Engineer: The target is a DUF2007 domain-containing protein from Verrucomicrobiota, and the binder is a nanobody.

Target sequence: MKLFYTGPAVNAEMLLMMLEKHGIVGTQEFVDPSLPDDGDLNRETKVLVPEKEYERAHQLFYGEKEGEL

Starting nanobody, numbered sequentially along the chain: EVQLVESGGGLVQPGGSLTLSCAASGSTISFDGMAWYRQAPGKKRELVAGIISGIGSAYMDSVKGRFTISRDNAKNSVYLQMNSLRAEDTAVYYCAALYFSRSRSYAYWGQGTLVTVSS

The predicted pose of the binder on its target:
Amino acid sequence: MKLFYTGPAVNAEMLLMMLEKHGIVGTQEFVDPSLPDDGDLNRETKVLVPEKEYERAHQLFYGEKEGEL
Amino acid sequence: EVQLVESGGGLVQPGGSLTLSCAASGSTISFDGMAWYRQAPGKKRELVAGIISGIGSAYMDSVKGRFTISRDNAKNSVYLQMNSLRAEDTAVYYCAALYFSRSRSYAYWGQGTLVTVSS
Repeated sequence: MKLFYTGPAVNAEMLLMMLEKHGIVGTQEFVDPSLPDDGDLNRETKVLVPEKEYERAHQLFYGEKEGEL
Repeated sequence: EVQLVESGGGLVQPGGSLTLSCAASGSTISFDGMAWYRQAPGKKRELVAGIISGIGSAYMDSVKGRFTISRDNAKNSVYLQMNSLRAEDTAVYYCAALYFSRSRSYAYWGQGTLVTVSS
């Protein structure tokens, strides 16, 4: 698994849903995992993807945004 | 300052339909994506449907085939067409506008609109 994105949990959840629609199964974890999951959608969250999917995920999400990041 | 205003909630019978609208104002930037979340009493807010510019739309499994998200970029608005409504769709529905900038991401939230599905 390779780090693909870091941001608020709401952005991470949207990203995971979109990646899964395109056949890329990622995972998420909080930046600070010592805090309980209280449903705070503003919590800083990491999105990780399999290394073999990283370039495809990058092209899908960031290629559309003129290669930003 | 960005403000999101949801509308279109109400009371509807099972099998009925509603269209939710979310209008963004006070921003000169186009959002990268928009989403609908919902929160039923005693439950966490859950992602229902989302749309990201240039990528497309996606839905949670329980609403696929019943709900359709669409976006009008000219009006900075997002819509959720809800068909074949069930009692379990009862919740406060929130829209979110998402910005995936270079080094940081932001989300803006509306205040919510109540959908009640009851006979």

Where do they meet?

Analyst: Mainly along a target helix bearing Val10, Asn11, Met14, Met17 and Met18, and on nearby loops. Every structure and outcome here is computed, not measured.

Engineer: What does tyrosine in place of Phe100, in CDR3, do?

Analyst: It ranks about the same, so Phe100 stays. Both rings lie against target Tyr5 and Asn11. Tyrosine adds a hydrogen bond to that asparagine's backbone and trades target Phe61 for Leu69, but binder Tyr37 loses its hydrogen bond to target Glu13. These changes may cancel.

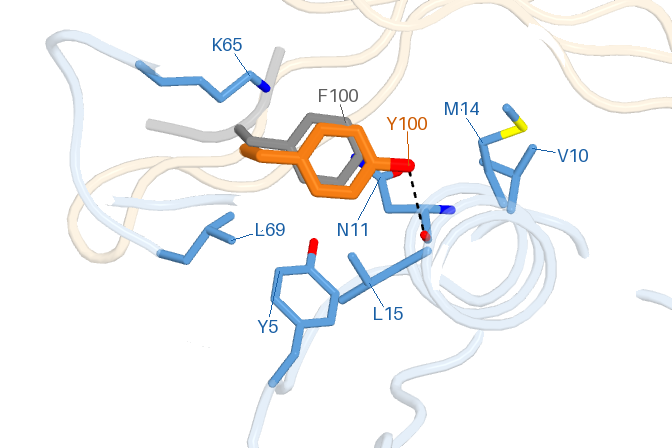
Tyrosine (orange) in place of Phe100 (gray), with target residues including Tyr5, Asn11 and Leu69 in blue. Here and below, any dashes link polar atoms that lie close in one sampled model; the description keeps to bonds found in a majority of the models.

Engineer: And glutamate in place of Gly54, in CDR2?

Analyst: Computed binding is essentially unchanged, and the mutation is dropped. Neither residue holds a contact with the target. Salt bridges from binder Asp32 to target Lys65 and binder Lys44 to target Asp37 disappear, suggesting that they contribute little.

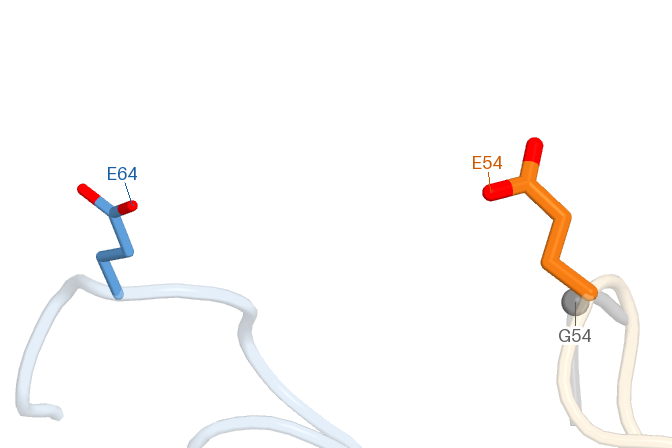
Glutamate in place of Gly54, near target Glu64.

Engineer: What about glycine in place of Ser101, in CDR3?

Analyst: The rank holds level, so serine remains. Neither residue engages the target consistently, and binder Asp32 again loses its salt bridge at no evident cost.

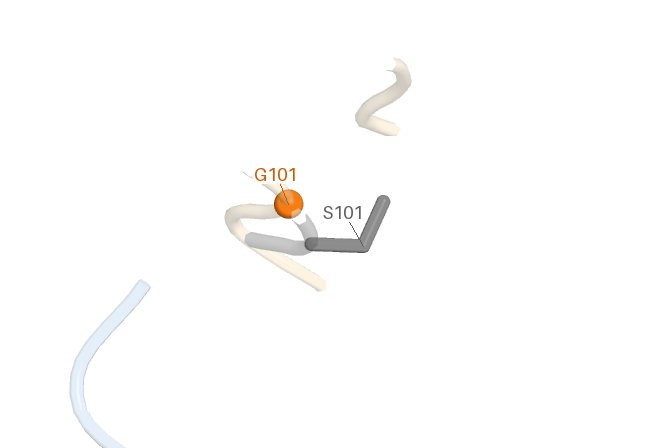
Glycine in place of Ser101, with no target residue nearby.

Engineer: Methionine in place of Gly50, in CDR2, with tyrosine in place of Ser101?

Analyst: That is a predicted loss, and neither is kept. Gly50 only grazes target Met14, Met17 and Met18, so a long side chain might crowd them. However, the variant cannot be placed reliably, and the trial does not separate the two mutations.

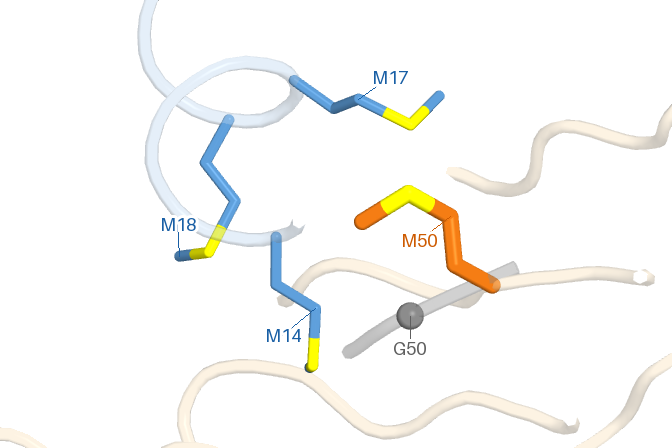
Methionine in place of Gly50, beside target Met14, Met17 and Met18.

Engineer: How does methionine in place of Ile52, in CDR2, fare?

Analyst: It ranks higher and becomes the parent sequence. Isoleucine rests on target Met14 and Met18; methionine keeps both and also reaches target Phe61. Its longer, flexible side chain probably fits this hydrophobic patch better, even though some contacts elsewhere lapse.

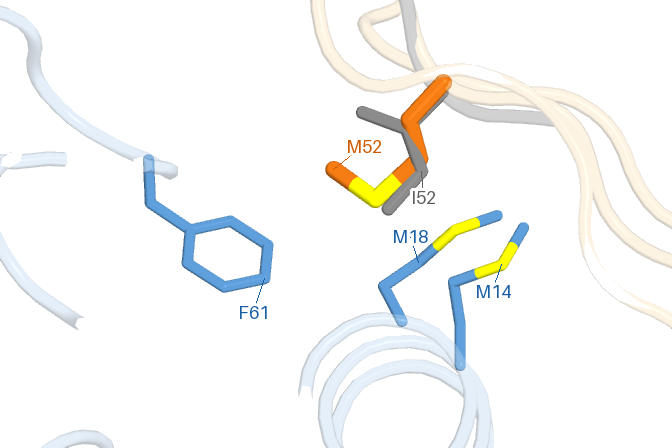
Methionine in place of Ile52, with target Met14, Met18 and Phe61.

Engineer: What of isoleucine in place of Met52, valine in place of Ile55 and arginine in place of Phe100?

Analyst: Computed binding goes down sharply, so the parent sequence stands. In it, both CDR2 residues touch target Met18 and Phe61, while Phe100 meets target Tyr5, Asn11, Met14 and Leu69. Shorter side chains and a new charge could disrupt that packing, but there is no dependable pose to confirm it.

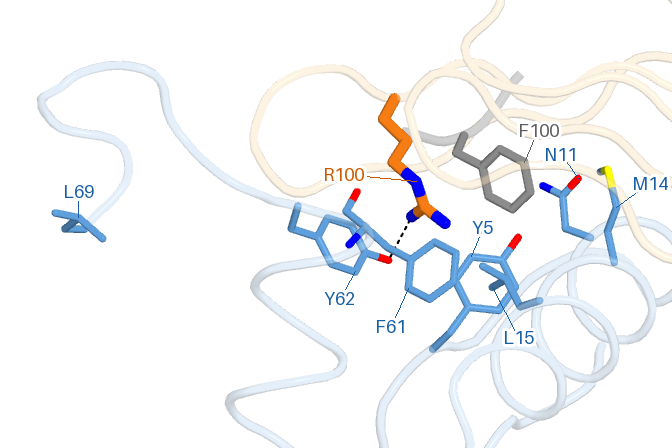
Arginine in place of Phe100, near target Tyr5, Asn11, Met14 and Phe61.

Engineer: And glycine in place of Ser57, in CDR2?

Analyst: It is computed to be neutral and is not adopted. The hydrogen bond to target Lys21 comes from the binder's backbone, so it survives removal of the side chain.

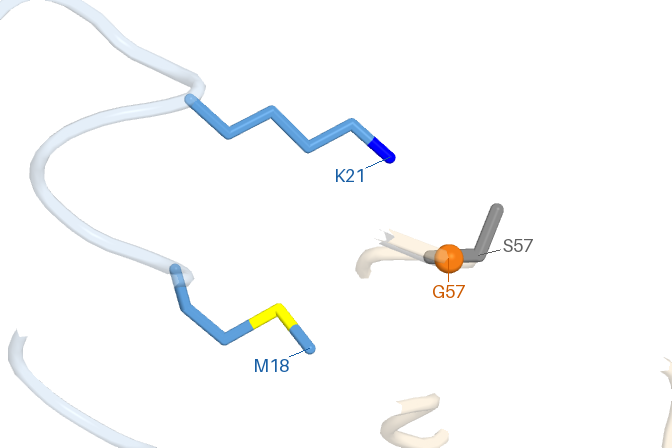
Glycine in place of Ser57, with target Met18 and Lys21.

Engineer: In the same loop, tyrosine in place of Gly56 with valine in place of Ala58?

Analyst: The pair ranks lower and is set aside. Where glycine only brushes the target, tyrosine reaches target His22 and hydrogen-bonds to Glu64. But position 58 loses target Met18, and binder Ile55 loses both Met18 and Phe61. The added bulk may lift the loop off the hydrophobic patch.

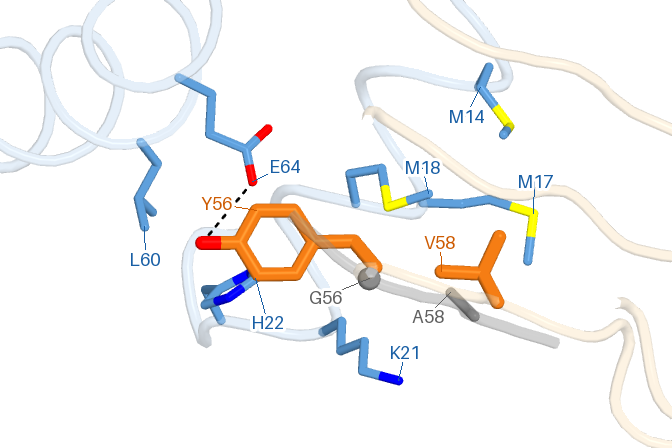
Tyrosine in place of Gly56 and valine in place of Ala58, near target Met17, Lys21, His22 and Glu64.

Engineer: What about tyrosine in place of Met52, plus histidine in place of Arg102 and leucine in place of Ser105 in CDR3?

Analyst: A large predicted loss, with none retained. No trustworthy pose emerges, so the cause is uncertain. A rigid ring may not fit where methionine meets target Met14, Met18 and Phe61, and leucine lacks serine's hydroxyl for hydrogen bonding to target Tyr5. Arg102 has no stable contact to lose.

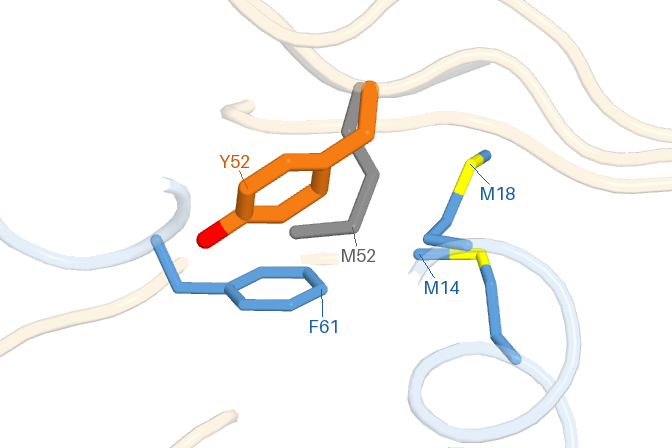
Tyrosine in place of Met52, with target Met14, Met18 and Phe61.

Engineer: Arginine in place of Ser53 and phenylalanine in place of Tyr59, both in CDR2, with glycine in place of Arg102?

Analyst: Computed binding goes up, and all three enter the parent sequence. Positions 53 and 102 make no lasting contact before or after, and either ring at 59 just skims target Met17. Binder Ala35 regains target Met14, but the contacts do little to explain the gain.

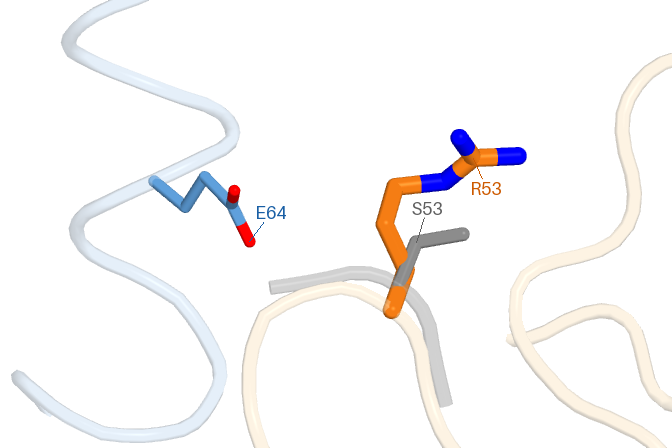
Arginine in place of Ser53, near target Glu64.

Engineer: What does aspartate in place of Ala107, in CDR3, do?

Analyst: It is computed to be unfavorable, so alanine stays. Alanine sits against target Val10, whereas aspartate merely grazes target Asn42. Binder Trp109 also loses Val10, and binder Ser105 loses its hydrogen bond. A carboxylate probably suits this nonpolar spot poorly.

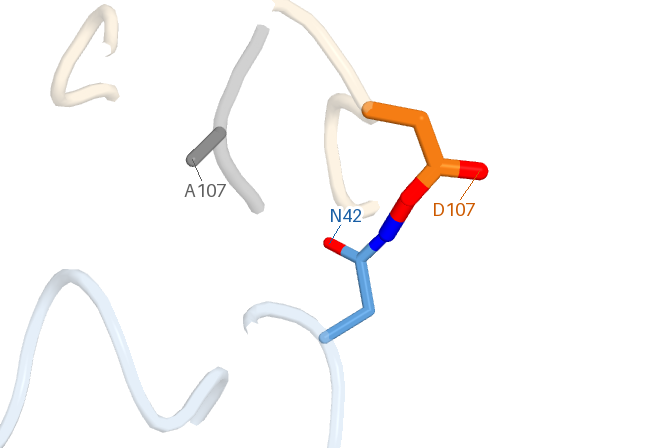
Aspartate in place of Ala107, near target Asn42, with the old binder laid onto the new pose.

Engineer: And valine in place of Tyr99 with tyrosine in place of Phe100, both in CDR3?

Analyst: That is a predicted gain, and both join the parent sequence. Position 99 keeps its backbone hydrogen bond to target Asn11. Tyr100 bonds to that asparagine's backbone and trades target Met14 and Leu15 for Phe61. Binder Ser105 and the Tyr106 backbone now engage the asparagine too, and this fuller network may explain the gain. Tyr100 alone is neutral in the starting design, so neither mutation can take sole credit.

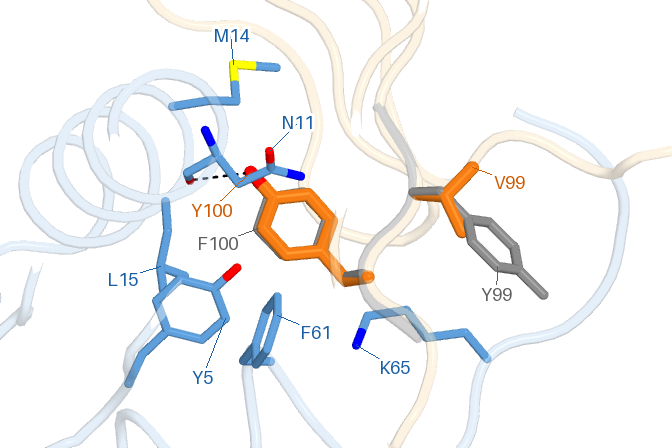
Valine in place of Tyr99 and tyrosine in place of Phe100, with target Tyr5, Asn11 and Phe61.

Engineer: Next door, isoleucine in place of Leu98?

Analyst: It ranks lower, and leucine is retained. Both isomers touch target Met14, and binder Tyr100 even gains a hydrogen bond to the backbone of target Leu15, so the contacts do not explain it. Branching closer to the backbone may fit less well here.

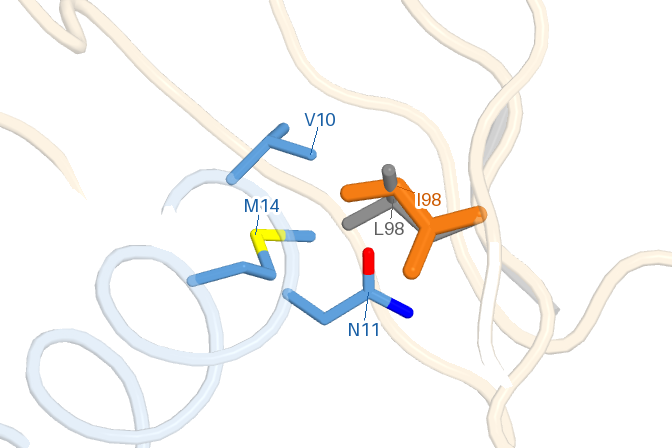
Isoleucine in place of Leu98, with target Val10, Asn11 and Met14.

Engineer: What if isoleucine in place of Leu98 comes with glutamate in place of Arg104, also in CDR3?

Analyst: Computed binding goes down, and the pair is dropped. Position 98 still meets target Met14, and 104 has no regular partner with either charge. The result resembles isoleucine alone, suggesting that the charge reversal matters little.

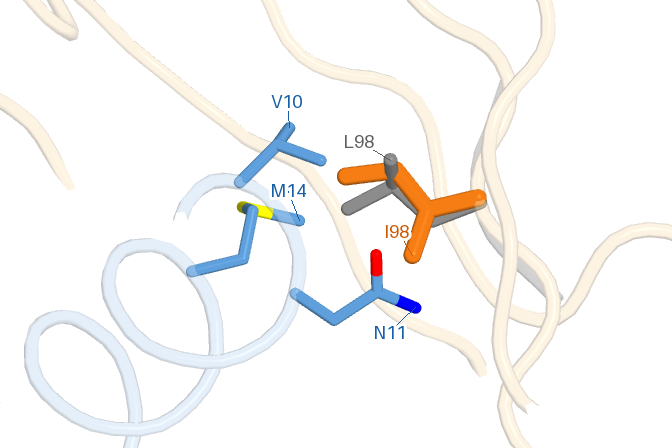
Isoleucine in place of Leu98, beside target Val10, Asn11 and Met14.

Engineer: Isoleucine in place of Ser30, in CDR1, with valine in place of Ile55 and isoleucine in place of Leu98?

Analyst: This trial ranks far lower, leaving the parent sequence intact. Position 30 stays disengaged, 55 keeps target Met18 but swaps Lys65 for Phe61, and 98 adds target Asn11. Binder Lys44 loses its hydrogen bond to target Asp37 and its contact with Gly39, hinting at a shifted fit.

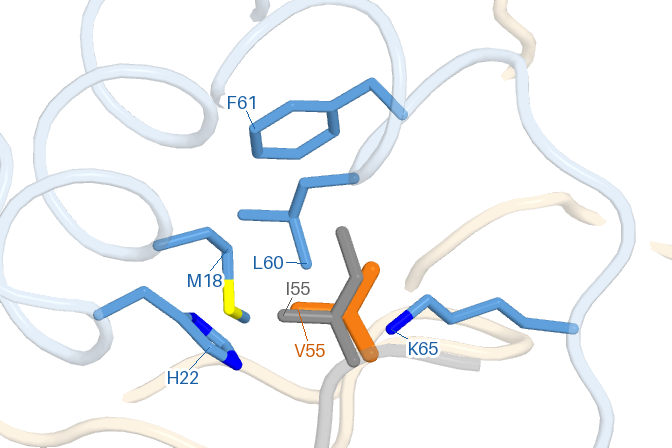
Valine in place of Ile55, near target Met18, Phe61 and Lys65.

Engineer: How about threonine in place of Ser105?

Analyst: The result is a predicted loss, so serine stays. The hydrogen bond to target Tyr5 persists, but packing moves from target Asn11 onto that tyrosine. The extra methyl may disturb the fit around the asparagine.

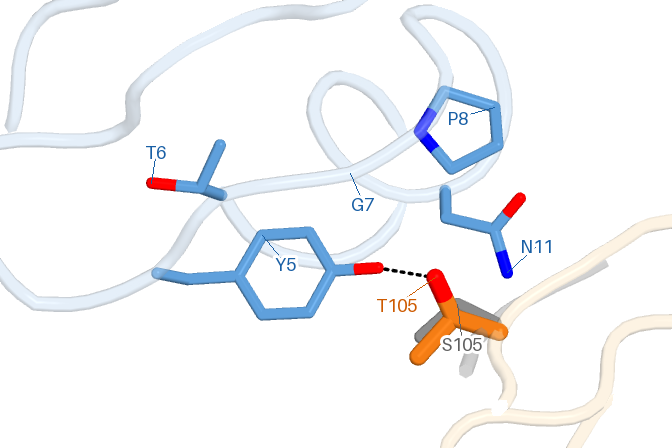
Threonine in place of Ser105, with target Tyr5, Pro8 and Asn11.

Engineer: And just valine in place of Ile55 with isoleucine in place of Leu98?

Analyst: They are computed to be strongly unfavorable and are discarded. Position 55 keeps target Met18 but exchanges Lys65 for His22, while 98 stays on target Met14. The loss exceeds that of Ile98 alone, so valine appears to add a cost in this setting, perhaps by covering the patch less fully.

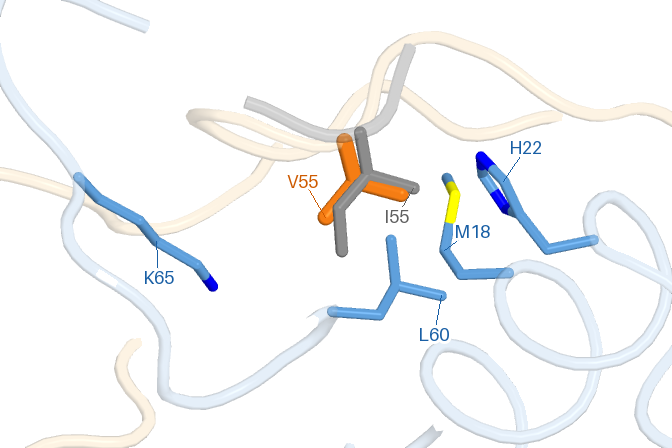
Valine in place of Ile55, near target Met18, His22 and Lys65.

Engineer: What about tyrosine in place of Asp32, in CDR1, with glycine in place of Ser57 and isoleucine in place of Leu98?

Analyst: Computed binding goes down steeply, and none is carried forward. Position 32 loses a faint touch on target Leu69, 57 keeps its backbone bond, and 98 adds target Val10 and Asn11. Binder Arg53 and Arg71 lose contacts with the target's tail, and binder Tyr106 loses its bond to target Asn11. Those losses may compound the cost of Ile98.

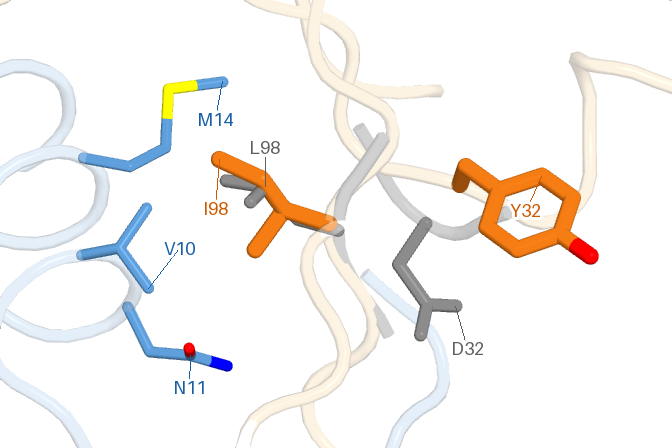
Isoleucine in place of Leu98 and tyrosine in place of Asp32, with target Val10, Asn11 and Met14.

Engineer: Which design is best overall?

Analyst: The one carrying Met52, Arg53, Phe59, Val99, Tyr100 and Gly102. It ranks far higher than the start, with moderate confidence in its predicted interface.

Final sequence: EVQLVESGGGLVQPGGSLTLSCAASGSTISFDGMAWYRQAPGKKRELVAGIMRGIGSAFMDSVKGRFTISRDNAKNSVYLQMNSLRAEDTAVYYCAALVYSGSRSYAYWGQGTLVTVSS

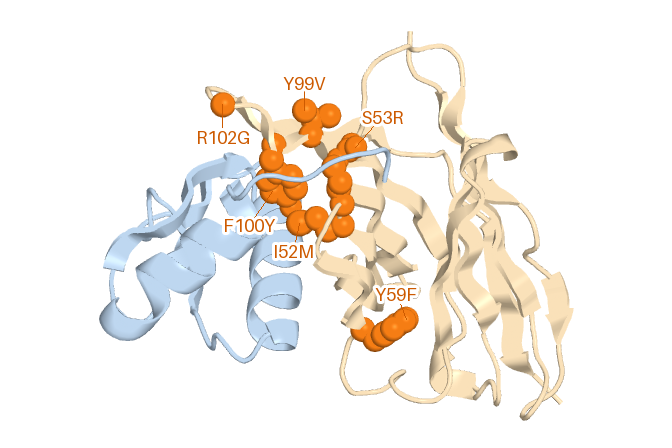
The final complex, with the target pale blue, the binder pale orange and the changed side chains as orange spheres.

Engineer: What does this target want from a binder?

Analyst: The predictions favor hydrophobic cover for the target's methionine-rich helix: flexible methionine at binder position 52, isoleucine at 55, leucine at 98, and small alanines at 58 and 107. Around target Tyr5 and Asn11, they favor an aromatic ring at 100, best as tyrosine paired with Val99, along with serine at 105 and backbone hydrogen bonds from 99 and 106. The binder's framework aromatics Tyr37 and Trp109 cover target Val10 and Leu41.

They disfavor aspartate at 107, isoleucine at 98, especially with valine at 55, and threonine at 105. Combinations that add bulk at 50, 56 or 58, or put tyrosine at 52 or arginine at 100, also rank lower, though no single mutation in them can be blamed.